Mutating a minibinder against 3-hydroxyacyl-ACP dehydratase

The target, a 3-hydroxyacyl-ACP dehydratase from Chitinophagaceae: MLLQNNFFAIQATHTEAQRIVASCTIDPEHAIFEGHFPKQPVVPGVCMVQMIKEILEQGIGKKLFLRAASQLKFLQLLVPQKGAIITADLSWKTDDENRYILTASLLYEEKAVMKMNAHFTEM

The starting binder, 92 residues long: GKLSEEELRQKFFLLEKAIFSGDESAKVANAIEKVEISDSFEELVKEFDEFLEKFFGEEIKKYLPSEEERKAYAEYRKKILKVLFDLAKAEQ

Co-folded model of the target and the binder:
Amino acid sequence: MLLQNNFFAIQATHTEAQRIVASCTIDPEHAIFEGHFPKQPVVPGVCMVQMIKEILEQGIGKKLFLRAASQLKFLQLLVPQKGAIITADLSWKTDDENRYILTASLLYEEKAVMKMNAHFTEM
Amino acid sequence: GKLSEEELRQKFFLLEKAIFSGDESAKVANAIEKVEISDSFEELVKEFDEFLEKFFGEEIKKYLPSEEERKAYAEYRKKILKVLFDLAKAEQ
Repeated sequence: MLLQNNFFAIQATHTEAQRIVASCTIDPEHAIFEGHFPKQPVVPGVCMVQMIKEILEQGIGKKLFLRAASQLKFLQLLVPQKGAIITADLSWKTDDENRYILTASLLYEEKAVMKMNAHFTEM
Repeated sequence: GKLSEEELRQKFFLLEKAIFSGDESAKVANAIEKVEISDSFEELVKEFDEFLEKFFGEEIKKYLPSEEERKAYAEYRKKILKVLFDLAKAEQ
């Protein structure tokens, strides 16, 4: 996993049949924030997408490829704070060809910072 | 005037919202997967810059109308790509 246990860590999960809710922390002292931005860390949008992908891969137990993002919305800047919990809420459906249709959100302080609808395939 | 970090953060956020709300959003999101398979950071940066110009050049000019703003965006983008590239090589 590119970012897991380095940029972010999963602290707890709640798993249902085709849903995972992950409580995560992000390291505000990570090297990524030296360039984004020196005076205030802000999580890059691509990192939020990668976090979602890695959490989905853990929930499914397979390596996945992002085929399409039908909706991807960044609703607020995500400013990481040490120990603060970011909640990832992922729900998916599978079709008969190992395709995964994902609905996901990242929440911080009970507010959505990002929402995503996307299609993944098994690698 | 000189561009402040706060102004750049807000402009980059608005630009990201616009880029990721469009039909080409998966292509931008997949850029991080290219980091994992690239052997050359310089080629990665070149390919990503060409991709953004091809698909989002008009959007970038709309939200970052000055050359100074666009240069700042390219520099911030390159720094992020470098960190991700180095992480990907360390995981190998």

At the site, binder helix 1 lay across the target's Phe37 loop and its segment from Leu72 to Leu77. Helix 2 met a target helix bearing Val46 and Lys53 and a strand from Phe65 to Ala69, while helix 4 touched target Ala31, Ile32 and Pro44. All structures and effects on binding were computed with a model, and none was measured.

Variant 1. With R9N and E16D, the binder scored below the starting template. Binder Arg9 had packed against target Phe37 and Gln40 and hydrogen-bonded to the latter, whereas the shorter Asn9 reached only Phe37. Binder Asp16 made no lasting contact, and Glu5 lost its hydrogen bonds to the target backbone.

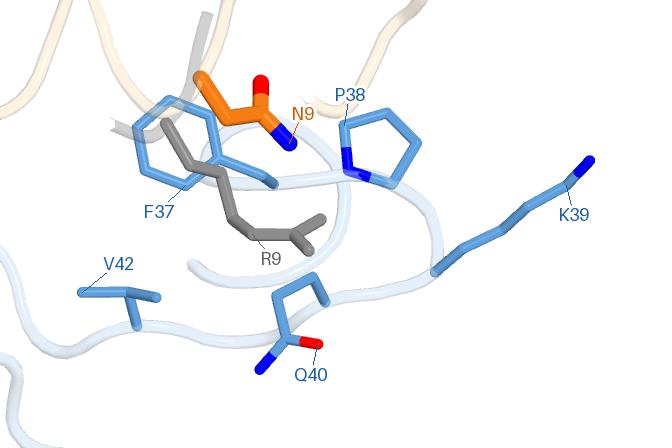
R9N, with the old side chain gray, the new one orange, and target residues including Phe37 and Gln40 blue. Throughout, dashed lines are the polar contacts of just the one model drawn; the description keeps to bonds found in a majority of the models.

Variant 2. I32F and L87F were predicted to weaken binding. Binder Phe32 met target Val46 and Gln50 as isoleucine had, and binder Phe87 settled against target Leu2 and Asn6. Elsewhere, binder Ile80 left target His36 and binder Glu5 lost a hydrogen bond, so the added bulk may have disturbed the fit.

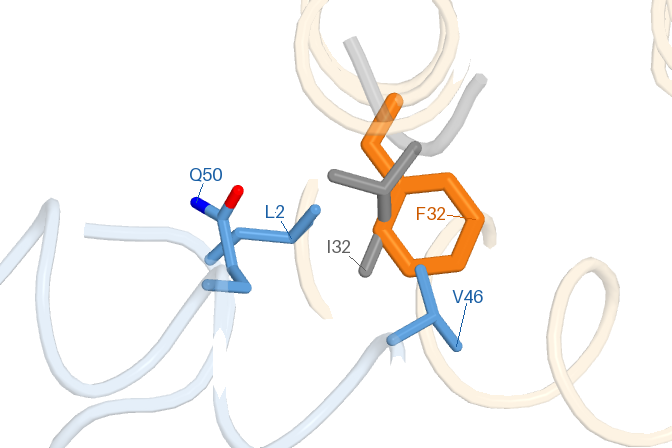
I32F beside target Leu2, Val46 and Gln50.

Variant 3. The predicted effect of R9Y with N30W was strongly negative. Binder Tyr9 kept target Phe37 but lost Gln40. Binder Asn30 had hydrogen-bonded to the backbone of target Leu66, a role suited to a small amide, and tryptophan found no stable contact in its place.

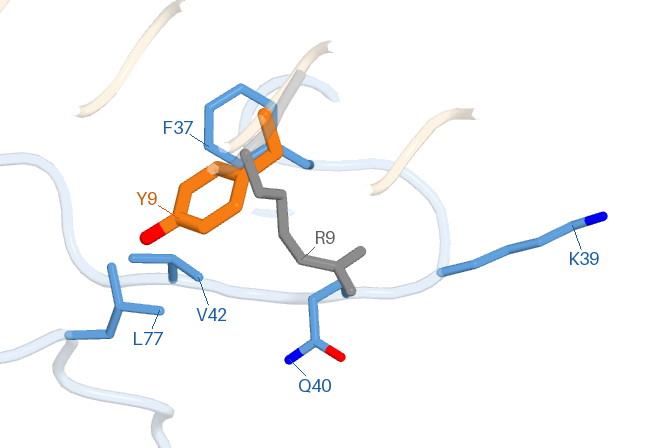
R9Y with target Phe37, Gln40 and Val42.

Variant 4. R9I and A26V were expected to enhance affinity, and this variant became the template. Binder Ile9 exchanged arginine's hydrogen bond to target Gln40 for a nonpolar cluster of target Phe37, Val42 and Leu77, a plausible home for a branched hydrocarbon. Binder Val26 stayed against target Ala68. Either mutation could have supplied the gain.

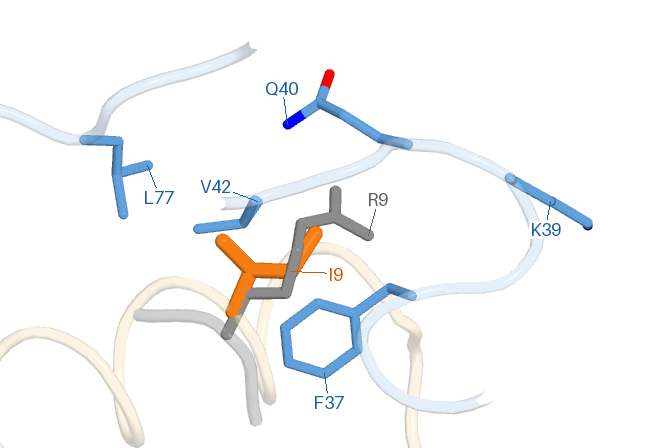
R9I among target Phe37, Val42 and Leu77.

Variant 5. Combining E36K with A88L was expected to reduce affinity. Binder Leu88 packed against target Leu2, which alanine had only grazed. However, binder Lys36 placed a positive charge near target Lys53, and repulsion may have outweighed the new packing.

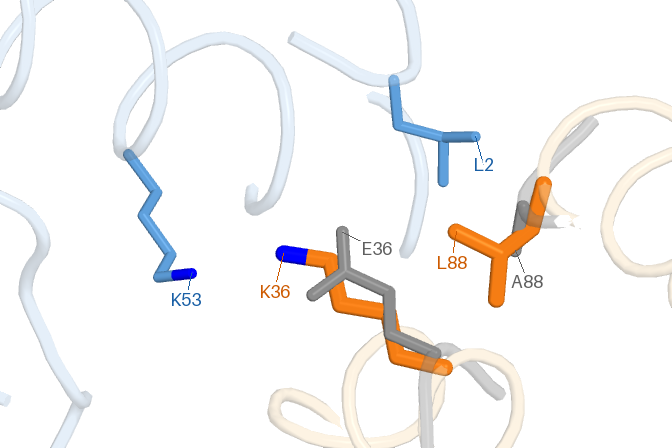
E36K and A88L with target Leu2 and Lys53.

Variant 6. F20A with I80T scored above the template, and both were kept. Binder Ala20 still touched target Leu72 and Phe74 but gave up Gly45 and Val46, while binder Thr80 retained target Pro44 without His36. Binder Leu84 gained target Ile32. Smaller side chains may have let the helices settle, though the contacts did not clearly explain the gain.

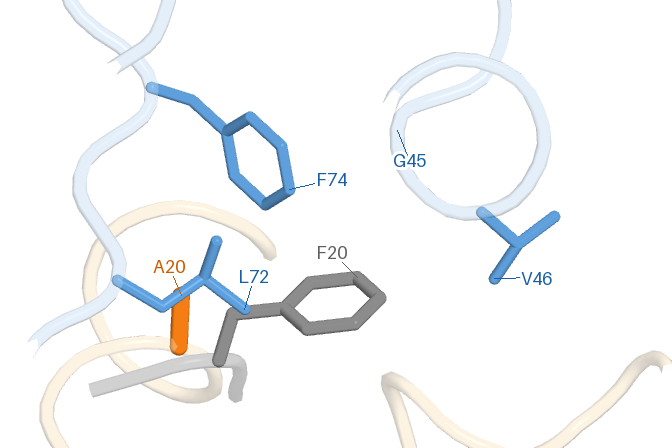
F20A facing target Gly45, Val46, Leu72 and Phe74.

Variant 7. S25F and I32L were predicted to strengthen binding and were carried forward. Binder Ser25 had only brushed target Ala69, but the new ring covered target Gly45, Val46, Leu72 and Phe74, the nonpolar patch once contacted by binder Phe20. Binder position 32 switched from target Val46 and Gln50 to Leu2. Burying the patch probably helped, although neither mutation was tested alone.

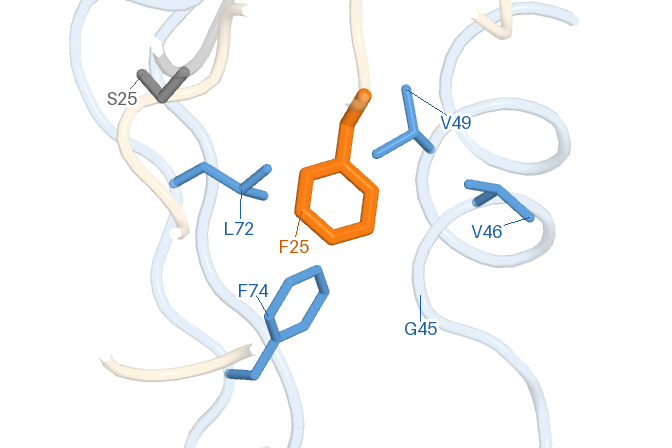
S25F with target Val46, Leu72 and Phe74, the old binder overlaid on the new pose.

Variant 8. Carrying F13V and V26G, the binder scored far below the template. Binder Phe13 had spanned target Phe74, Gln76 and Leu77, and valine kept only Leu77 while picking up Phe37. Binder Gly26 lost valine's packing against target Leu66, Ala68 and Ala69, and glycine's flexibility may also have loosened helix 2.

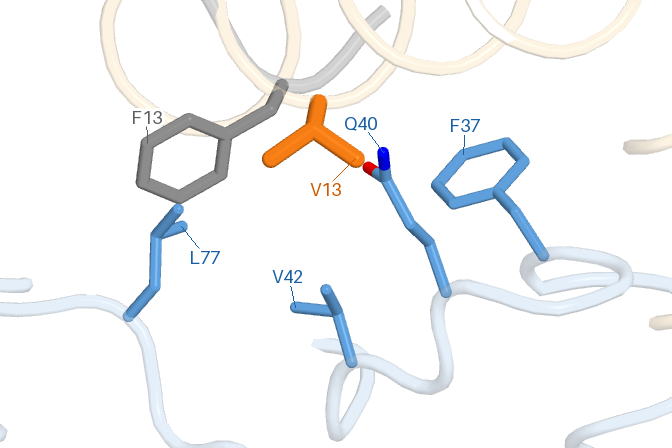
F13V with target Phe37 and Leu77, the old binder overlaid on the new pose.

Variant 9. F13I and V83T were expected to reduce affinity sharply. Binder Ile13, like valine before it, lost target Phe74 and Gln76, suggesting that a branched side chain could not match the ring's reach. Binder Thr83 still touched target Ala31 and Ile32 but brought a hydroxyl to those nonpolar partners.

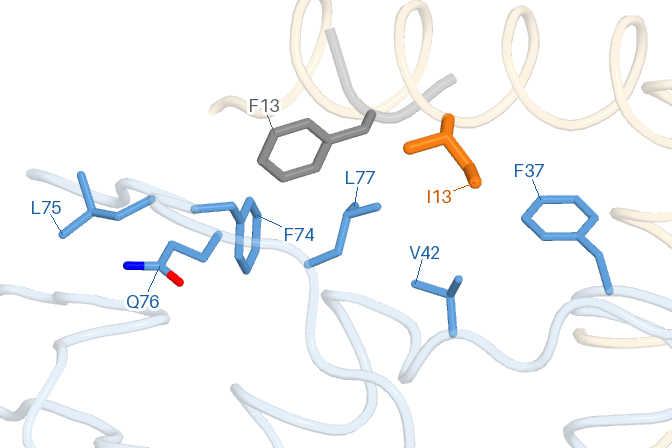
F13I near target Phe37, Phe74, Gln76 and Leu77.

Variant 10. For F12W with K17W, the predicted effect was large and negative. Binder Trp12 stayed on target Phe37, and binder Trp17 covered target Phe74 through Leu77, a stretch lysine had hardly reached. Yet binder Glu5 lost target Phe37 and both backbone hydrogen bonds, so the large rings may have displaced the start of helix 1.

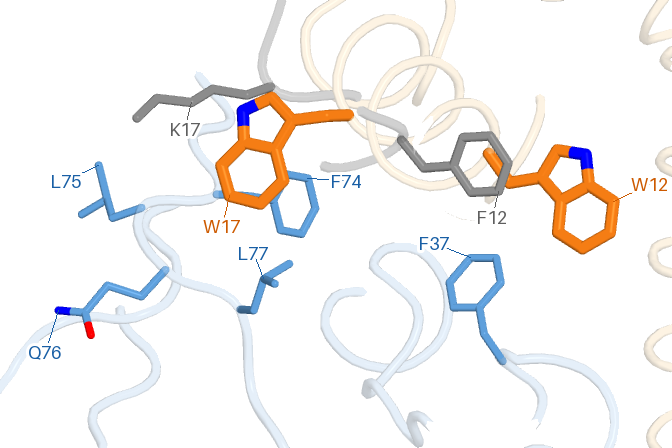
K17W and F12W with target Phe37 and Phe74 through Leu77.

Variant 11. L84A and E91Y were predicted to weaken binding greatly. Binder Leu84 had rested on target Ile32 and Cys47, and alanine reached neither. Binder Glu91 had hydrogen-bonded to the backbone of target Met1 and Leu2, whereas tyrosine held only Met1. Helix 4 thus lost contacts at two separate points.

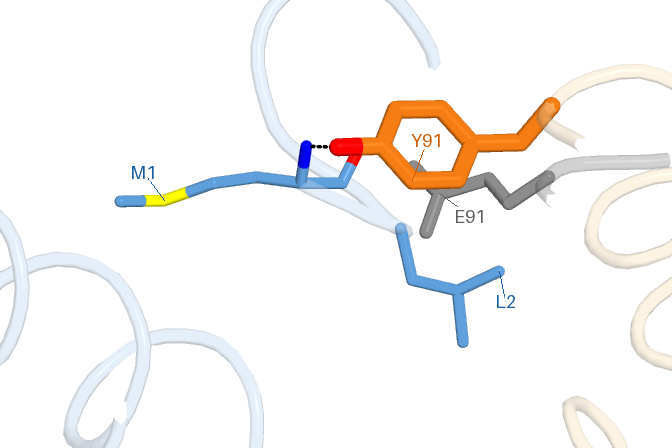
E91Y beside target Met1 and Leu2.

Variant 12. The pair A20G and E91K scored below the template. Without alanine's methyl group, binder position 20 only skimmed target Leu72 and Phe74. Binder Lys91 touched target Met1 and Leu2 but lost the hydrogen bond to the latter, perhaps because lysine cannot accept one as glutamate can.

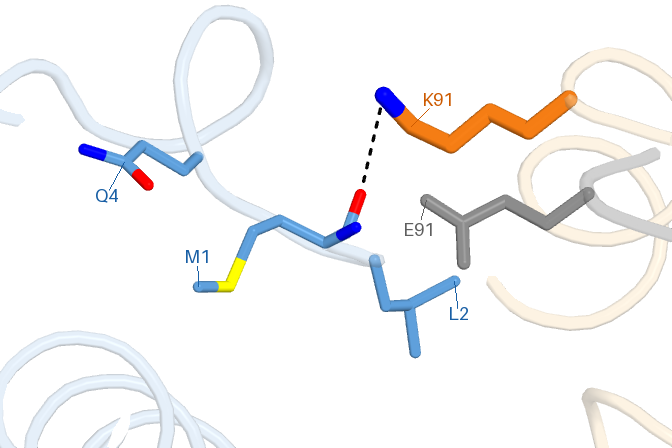
E91K beside target Met1, Leu2 and Gln4.

Variant 13. K17V and K34L had a strongly negative predicted effect. Binder Val17 gained packing against target Phe74, but binder Leu34 lost lysine's contact with target Phe65. Binder Phe25 and Val28 also left target Val46, hinting that helix 2 sat less snugly.

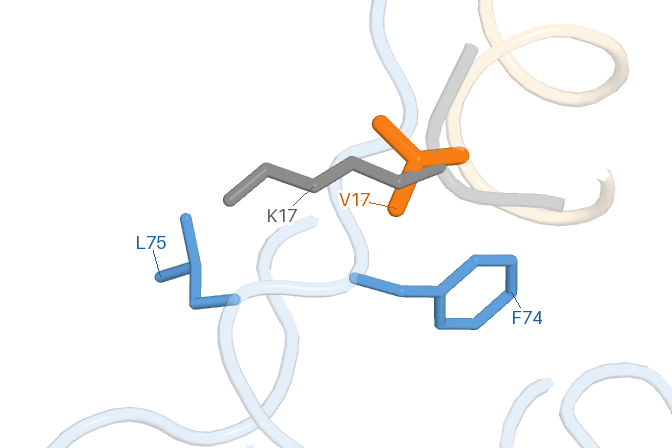
K17V next to target Phe74 and Leu75.

Variant 14. With A29V and T80V, the predicted effect was positive, and both entered the template. Binder Ala29 had made only glancing contacts, whereas valine packed against target Val49, Lys53 and Leu66. Binder Val80, with a methyl replacing threonine's hydroxyl, kept target Pro44 and regained His36. Either modest addition of nonpolar surface could have improved the fit.

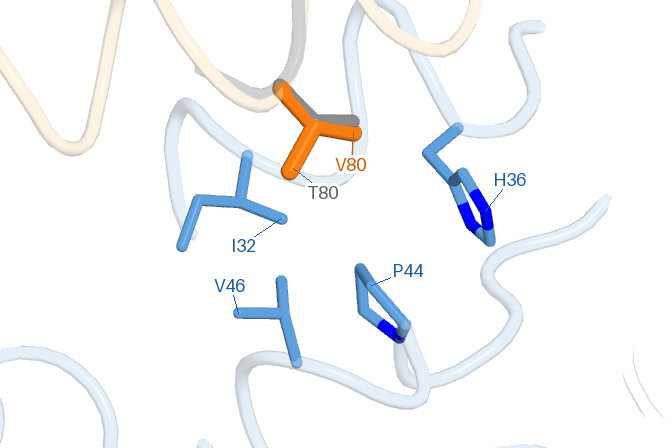
T80V among target Ile32, His36, Pro44 and Val46.

Variant 15. E33Q and K89V were expected to reduce affinity. Binder Glu33 had formed salt bridges with target Lys53 and Lys63, and neutral glutamine instead hydrogen-bonded to target Lys53 and the Leu64 backbone. Binder position 89 had no lasting contact before or after, making the lost salt bridges the likelier cause.

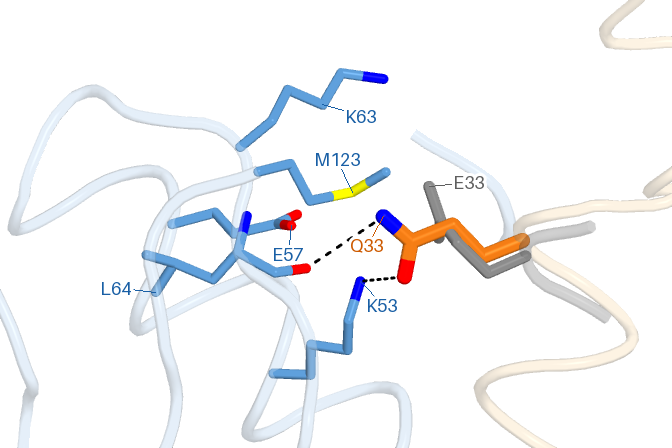
E33Q with target Lys53, Lys63 and Leu64.

Variant 16. Q10E together with L14G scored far below the template. Binder Gln10 had only grazed target Leu77, and binder Leu14 had no persistent contact, so direct contacts explained little. Glycine may have destabilized helix 1. Farther away, binder Glu33 lost its salt bridge with target Lys63.

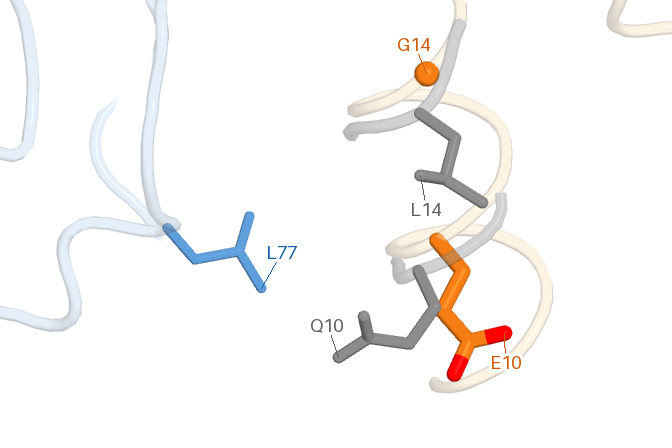
Q10E and L14G with target Leu77.

The best design was variant 14, which scored far above the start and had a confidently predicted interface. Relative to the start, it carried R9I, F20A, S25F, A26V, A29V, I32L and I80V, the last by way of threonine.

Its sequence: GKLSEEELIQKFFLLEKAIASGDEFVKVVNALEKVEISDSFEELVKEFDEFLEKFFGEEIKKYLPSEEERKAYAEYRKKVLKVLFDLAKAEQ

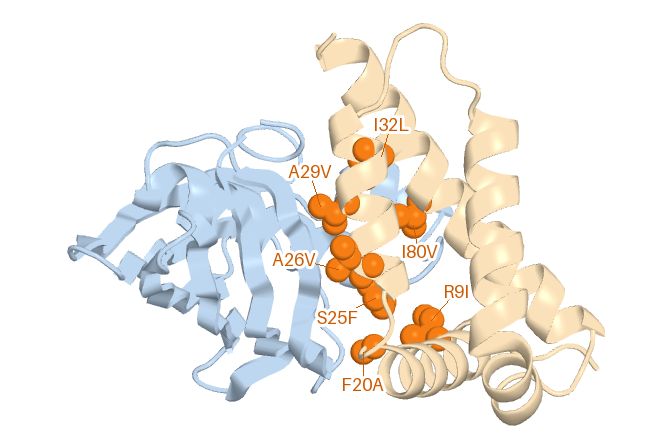
The final complex, with the target pale blue, the binder pale orange, and side chains that differ from the start as orange spheres.

Because mutations came in pairs, each position's preference remained an inference. On helix 1, the predictions favored a branched nonpolar residue at binder position 9 against target Phe37, Val42 and Leu77, and phenylalanine at binder position 13 reaching target Phe74 and Gln76. The target patch around Val46 and Leu72 was best covered by a ring at binder position 25 alongside alanine at 20. Valines at binder positions 26, 29, 80 and 83 and leucines at 32 and 84 supplied further packing.

The favored polar contacts were binder Glu33 pairing with two target lysines, and binder Glu5, Asn30 and Glu91 hydrogen-bonding to the target backbone. The predictions argued against removing these interactions, putting glycine within the helices, placing positive charge near target Lys53, or adding large rings that gained local contact at the expense of hydrogen bonds elsewhere.